# Shaping a minibinder for a viral HNH domain protein

The starting design is an 85-residue minibinder aimed at an HNH domain-containing protein from a viral metagenome.

Target: MSQNILDENNSDRRVIIEPIEKKQKKSEKVIKEKSKRVITQSKKWIFTENDLKFENQQELLKNVLEVLQNEKKENINKNTKILFQQINQKIYGYKTQDIEKSLYLPTEFINIDYVISRLIECPNCYYCKEPVQLIYEFVREPKQWTLDRIDNSRGHNCDNVEIACLRCNLRRRIMHHERFVFTKQLIIKKSG

Starting binder: GSSGALSPEDRIEMLFAQPDVEEAFEYLKRIGDSVDPSITDDELKEVLFAAFMELARHPERYREATEPITLRFGPFEVIVRPREQ

Here is the predicted structure of the unmutated complex.
């Protein structure tokens, strides 16, 4: 198994913090079903490949907006309800994070109308420029949308967030921590 | 077309570094004793950016160093001390 010794001896290339799905790319023939069954708690969130197409996800987002504006109250399809639930769960999580860090400002904090508008207008990750996923089956889906704070000393306020995929968001936080520690190690001189 | 000028990963790392340079600059100015006083603000930011790009390429080198590592960026010498403990 040391055939791919690179994974062991190339820690600098592996400093990049990648989600677990990287190893799943190589193991398409491997038993993903058991790993998938163990990892996810959202079995009821099952989507077809067609459901995940960009155009169809954008349509769901517009449907959520219509529901929010009381323009459509009946016959709301399942995926629209799921997207609405997922958005609210993330907003609640961001509020909890901001409160825990003593950064929560009720008048500045994001709301669902703002989030939906940003996702309609900015459907691509700020960093990698790839389209983000709006609905997802797995809690740790690397392509799912997140809100990344521009200034980490402030909360998830309307003027302080960009859309980023989960993978880029996580890597940014890891690199920020690495740079903070590294900065404390520096002595900088000018030659001559 | 020279797509070899900057890889997508390099571009992402540059975007990550930009706000971190400002944060590091403010920290070092506040502390005041790690930077040669003759270095201008713009020079310090340029040196920090270069150092952060080096860190992104070889993070284990600086995380695991047991002796000081000296980097040279033009007229600037950046000494990276081992981490305490």
């Amino acid at each position: 198994m040391s055939q791919n010794i690179l994974d062991e001896n190339n820690s600098d290339r592996r400093v990049i913090i990648e989600p677990i799905e990287k190893k799943q790319k190589k193991s398409e023939k491997v038993i993903k079903e058991k790993s998938k069954r163990v990892i996810t708690q959202s079995k009821k969130w099952i989507f077809t490949e067609n459901d995940l197409k960009f155009e169809n996800q954008q349509e769901l987002l517009k449907n959520v907006l219509e529901v929010l504006q009381n323009e459509k109250k009946e016959n709301i399809n399942k995926n629209t309800k799921i997207l609405f639930q997922q958005i609210n769960q993330k907003i609640y999580g961001y509020k909890t994070q901001d409160i825990e860090k003593s950064l929560y400002l009720p008048t500045e904090f994001i709301n669902i109308d703002y989030v939906i508008s940003r996702l309609i207008e900015c459907p691509n990750c700020y960093y990698c420029k790839e389209p983000v996923q709006l609905i997802y089956e797995f809690v740790r889906e690397p392509k799912q949308w997140t809100l990344d704070r521009i200034d980490n000393s402030r909360g998830h306020n309307c003027d302080n967030v960009e859309i980023a995929c989960l993978r880029c968001n996580l890597r940014r936080r890891i690199m920020h921590h690495e740079r903070f520690v590294f900065t404390k190690q520096l002595i900088i001189k000018k030659s001559g | 077309g020279s797509s070899g000028a900057l890889s997508p990963e390099d571009r992402i790392e540059m975007l990550f570094a930009q706000p971190d340079v400002e944060e590091a600059f403010e920290y070092l100015k506040r502390i005041g004793d790690s930077v040669d006083p003759s270095i201008t603000d713009d020079e310090l930011k340029e040196v920090l950016f270069a150092a952060f790009m080096e860190l992104a390429r070889h993070p284990e080198r600086y995380r695991e160093a047991t002796e000081p590592i000296t980097l040279r960026f033009g007229p600037f010498e950046v000494i990276v001390r081992p981490r305490e403990q």

The binder's first helix lies against the target's Tyr127 and the helical stretch from Arg171 to Lys184, while its second helix covers the target's Phe182. A binder loop and strand make backbone hydrogen bonds along the target's terminal segment, Gln185 to Ser191.

All structures and outcomes here come from computer prediction, with nothing measured. Each variant is built on and compared with the reference, the best design so far.

## Along the target's terminal segment

What does Ile39Tyr do in the loop before the second helix?

Result: Computed binding goes down sharply, and the edit is dropped. Tyrosine keeps isoleucine's packing on the target's Ile188, Lys189 and Lys190, adding a hydrogen bond to the Lys190 backbone. However, the binder shifts, and its first helix loses contacts with the target's Tyr127, Cys128 and Arg171. The bulkier ring may force that movement.

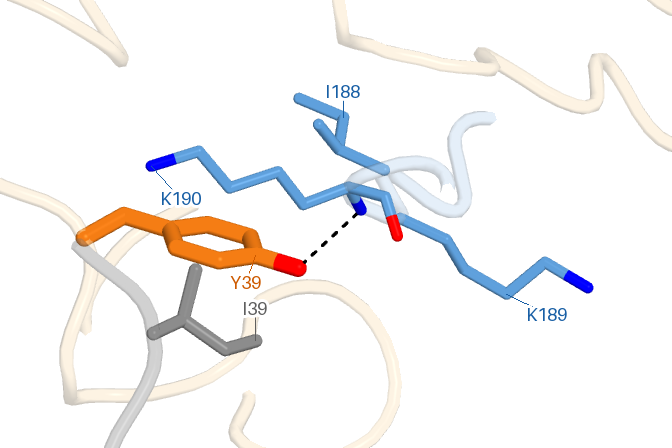
Ile39Tyr beside the target's Ile188, Lys189 and Lys190, with the old side chain gray, the new one orange and target residues blue. The close-ups each come from a single predicted structure, whose polar contacts are dashed; a bond that most other predictions lack is treated as absent in the text.

How do Glu9Leu and Ala56Gln in the helices fare together with Val80Leu in the strand?

Result: Predicted affinity is far lower, so none is kept. Binder position 9 loses its salt bridge to the target's Arg171, Gln56 settles against the target's Met175, and Leu80 retains valine's contacts with the target's Phe182 and Gln185. The binder also moves, and no single edit can be blamed.

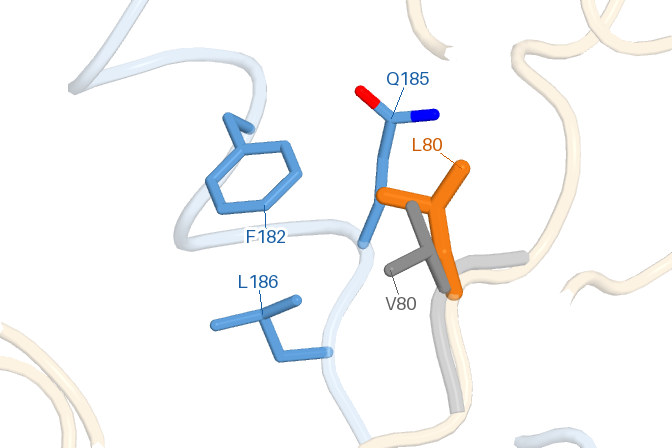
Val80Leu near the target's Phe182, Gln185 and Leu186, with the old binder laid onto the new pose.

## The binder's helices

What follows from reversing a charge in the third helix with Glu60Arg?

Result: The edit is predicted to be neutral, and the reference stands. Neither side chain makes lasting contact with the target, which probably explains the indifference.

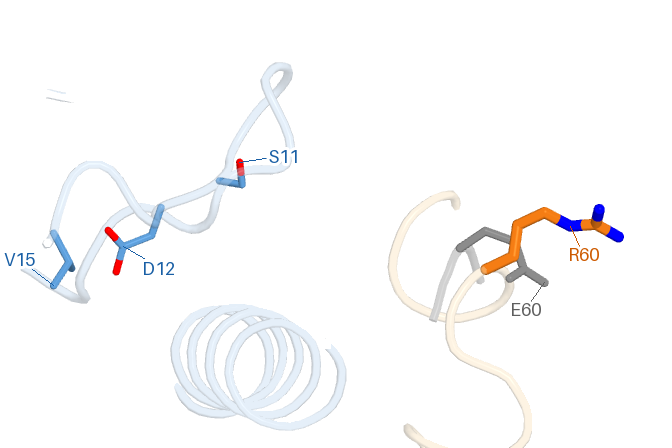
Glu60Arg, shown with the target's Ser11, Asp12 and Val15.

How does Phe16Met affect the first helix?

Result: Predicted affinity rises, and this variant becomes the reference. Methionine preserves the ring's packing on the target's Tyr127, Arg171 and Arg172 and also reaches Cys168, while its backbone hydrogen-bonds to Arg179. The binder's Pro19 now meets the target's Ile150. A flexible nonpolar chain may fit here better than a rigid ring.

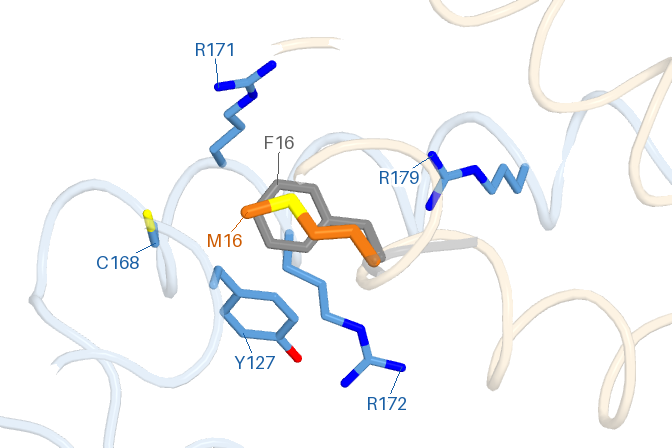
Phe16Met among the target's Tyr127, Cys168, Arg171, Arg172 and Arg179, with the old binder laid onto the new pose.

What happens with Leu15Arg in the first helix plus Val47Ala and Leu55Asn in the second?

Result: Computed binding goes up, and all three edits enter the reference. Leucine at 15 only packed on the target's Tyr127; arginine also hydrogen-bonds to its backbone and lies against Lys129, despite their like charges. Ala47 largely withdraws from the target's Ile188, which the binder's Leu48 now contacts. Asn55 keeps the target's Phe182 but gives up Met175, Glu178 and Arg179. This variant alone cannot apportion the credit.

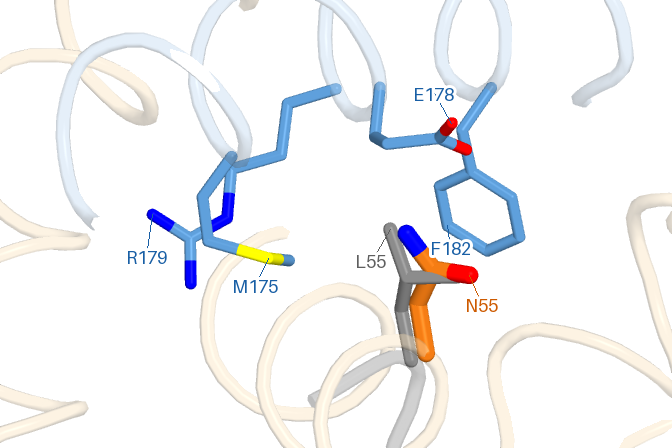
Leu55Asn beside the target's Met175, Glu178, Arg179 and Phe182.

What comes of combining Arg15Lys, Leu28Phe and Ala47Lys across those two helices?

Result: The set is predicted to be severely damaging and is discarded. In the reference, these positions meet the target's Tyr127, Thr183 and, marginally, Ile188. The variant has no reliable binding arrangement, so its contacts cannot identify the cause.

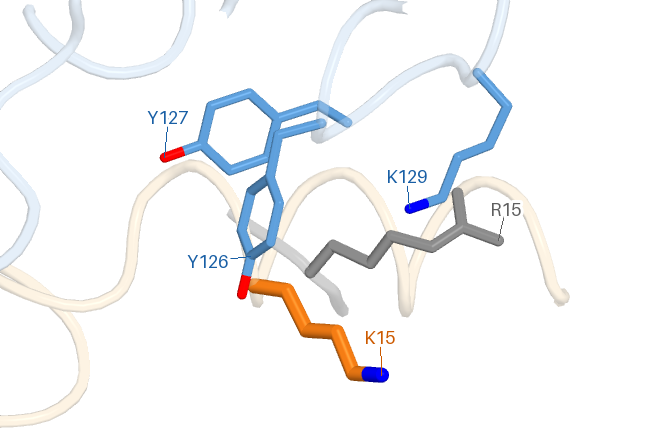
Arg15Lys near the target's Tyr126, Tyr127 and Lys129, with the variant laid onto the earlier design's pose.

## Around the target's helix

What is the effect of Arg81His, just past the binder's strand?

Result: It is predicted to be tolerated, though it is not adopted. Histidine loses arginine's side-chain bonds to the target's Lys184 and Gln185 backbone and its packing on Ile187. The binder's own backbone still bonds to Gln185, which may matter more.

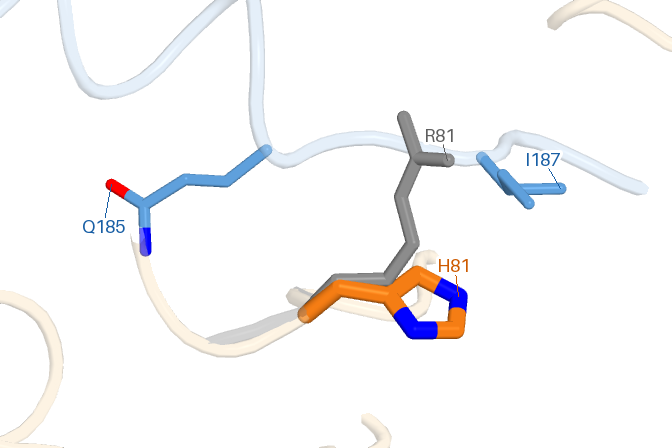
Arg81His beside the target's Gln185 and Ile187.

How does the first helix respond to Pro19Leu?

Result: Predicted affinity is essentially unchanged, and proline stays. Both residues pack on the target's Ile150 and Arg172. Leucine also reaches Tyr127, without evident benefit.

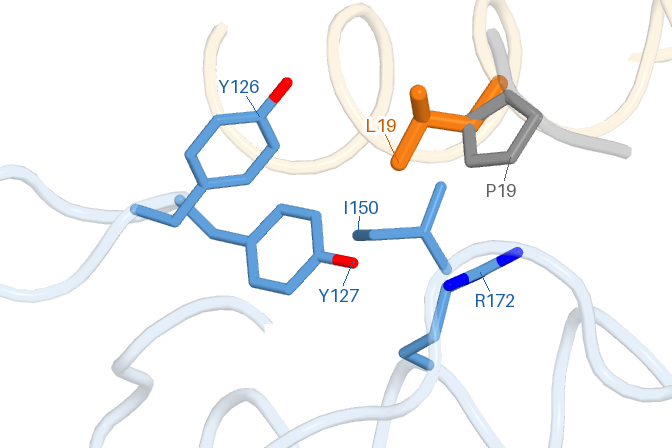
Pro19Leu near the target's Tyr126, Tyr127, Ile150 and Arg172.

What does Phe52Gln do in the second helix?

Result: Predicted affinity falls, so phenylalanine is retained. Glutamine still touches the target's Arg179 and Phe182 and adds hydrogen bonds to Thr183 and the Arg179 backbone, but the binder's Leu48 leaves the target's Ile188. The polar bonds probably fail to repay the loss of a broad hydrophobic ring.

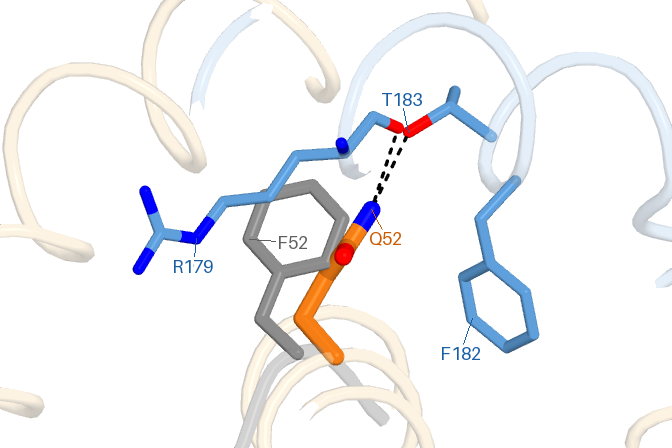
Phe52Gln against the target's Arg179, Phe182 and Thr183.

How does Glu23Tyr fare in the first helix?

Result: The edit is predicted to be deleterious and is set aside. Glutamate hydrogen-bonds to the target's His176. Tyrosine still packs there but bonds to the target's Asp151 instead, while the binder's Asp20 takes up a bond to His176. These contacts do not clearly explain the loss, though removing a negative charge near a basic surface may contribute.

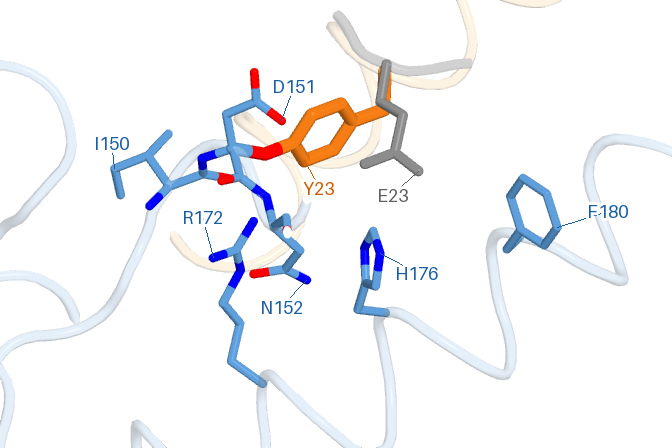
Glu23Tyr near the target's Asp151 and His176.

## The binder's strand and its following loop

What changes with Phe76Tyr in the strand?

Result: Computed binding holds about steady, and the reference is unchanged. Either ring only grazes the target's Lys189 and Ser191, so the added hydroxyl seems to matter little.

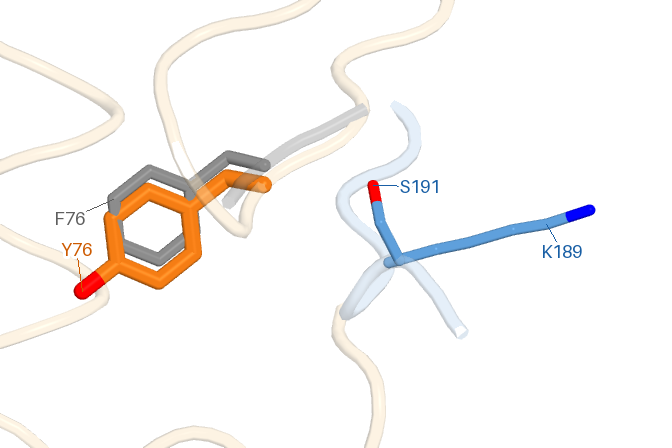
Phe76Tyr beside the target's Lys189 and Ser191.

What about Phe76Lys at the same position?

Result: Predicted affinity falls steeply, and lysine is not kept. No dependable complex emerges, which the ring's slight target contact does not explain. An aromatic residue may support the binder's own fold, or lysine may be repelled by the target's Lys189 and Lys190.

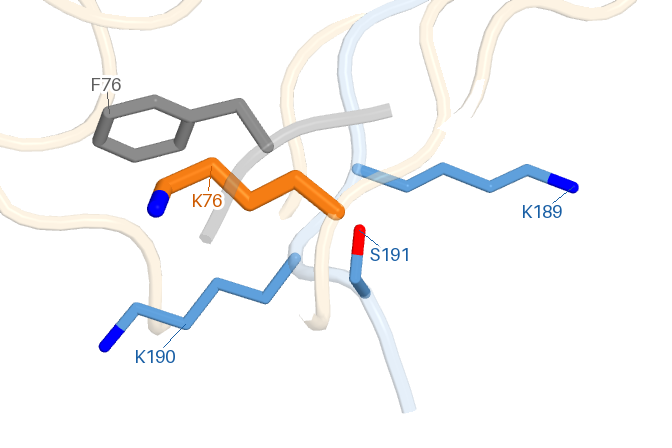
Phe76Lys near the target's Lys189, Lys190 and Ser191, with the variant laid onto the earlier design's pose.

What does Arg81Lys do in the loop?

Result: The swap is predicted to be neutral, and arginine remains. Lysine packs on the target's Gln185 and Ile187 but lacks arginine's side-chain hydrogen bonds. As with histidine, the binder's backbone bonds to Gln185 persist, suggesting that they are this position's main contribution.

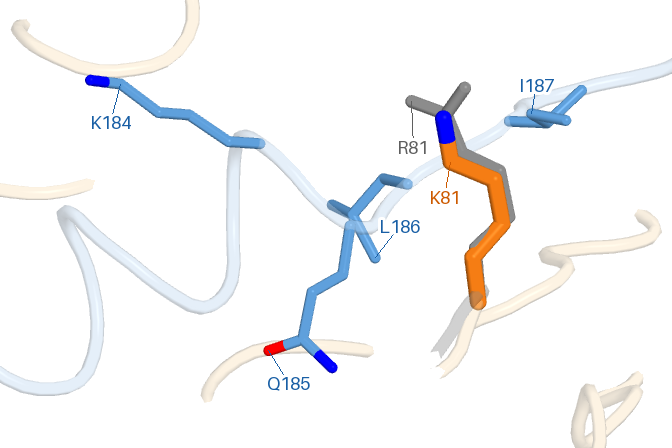
Arg81Lys beside the target's Lys184, Gln185, Leu186 and Ile187.

## The first helix beside the target's Tyr127

What happens when Arg15Leu restores the starting residue?

Result: Computed binding goes down markedly, so arginine stays. Leucine packs on the target's Tyr127 but loses the bond to its backbone and the Lys129 contact. This isolates Arg15 as important alongside Ala47 and Asn55, and suggests that it drove their shared gain.

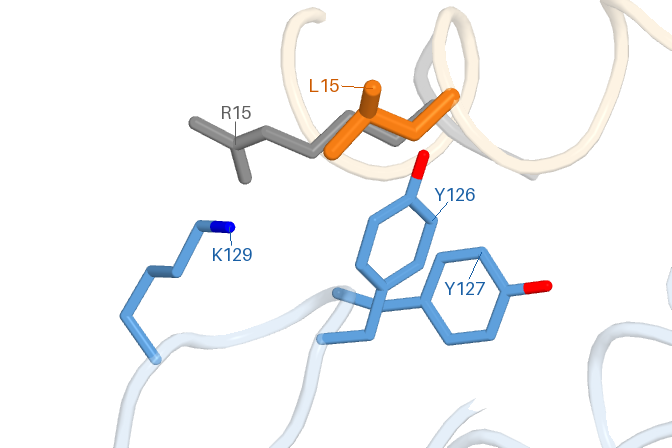
Arg15Leu near the target's Tyr126, Tyr127 and Lys129.

How does the neighboring edit Met16Asp fare?

Result: Predicted affinity is much lower, and methionine is kept. Aspartate forms salt bridges with the target's Arg171, Arg172 and Arg179, but packing on Tyr127 and Cys168 disappears and the binder shifts. Since phenylalanine and methionine both do better, this site appears to need nonpolar bulk.

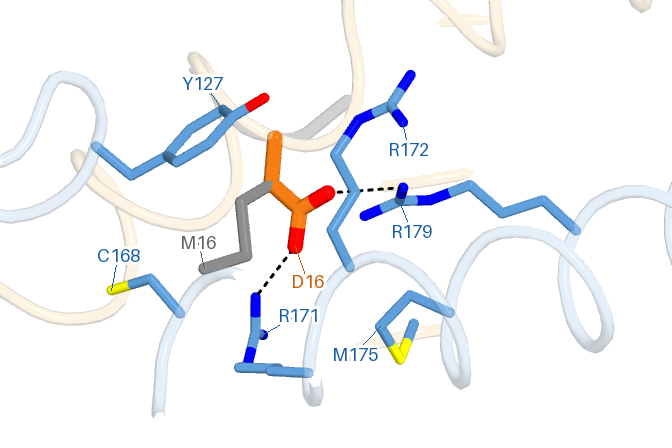
Met16Asp among the target's Tyr127, Cys168, Arg171, Arg172, Met175 and Arg179.

## The whole interface

The best design carries Leu15Arg, Phe16Met, Val47Ala and Leu55Asn. Its interface is confidently modelled, and its predicted affinity is higher than the starting design's.

Final binder: GSSGALSPEDRIEMRMAQPDVEEAFEYLKRIGDSVDPSITDDELKEALFAAFMENARHPERYREATEPITLRFGPFEVIVRPREQ

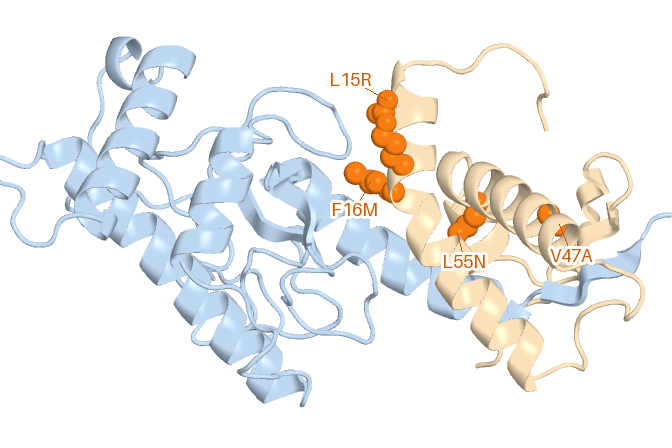
The final complex, with the target pale blue, the binder pale orange and side chains that differ from the start as orange spheres.

The predictions favor a first helix with Arg15 bonding to the target's Tyr127 backbone and flexible, nonpolar Met16 packed beside it. Acidic binder residues 13, 20 and 23 face the target's arginines and His176, although only position 23 was varied. The second helix is best served by aromatic Phe52 against the target's Arg179 and Phe182.

Along the target's terminal segment, the models retain backbone pairing and prefer isoleucine to tyrosine at binder position 39 and an aromatic ring to lysine at 76. Binder positions 19, 60 and 81 accept the substitutions tried. Above all, the predictions disfavor trading the nonpolar packing at binder positions 16 and 52 for salt bridges or hydrogen bonds.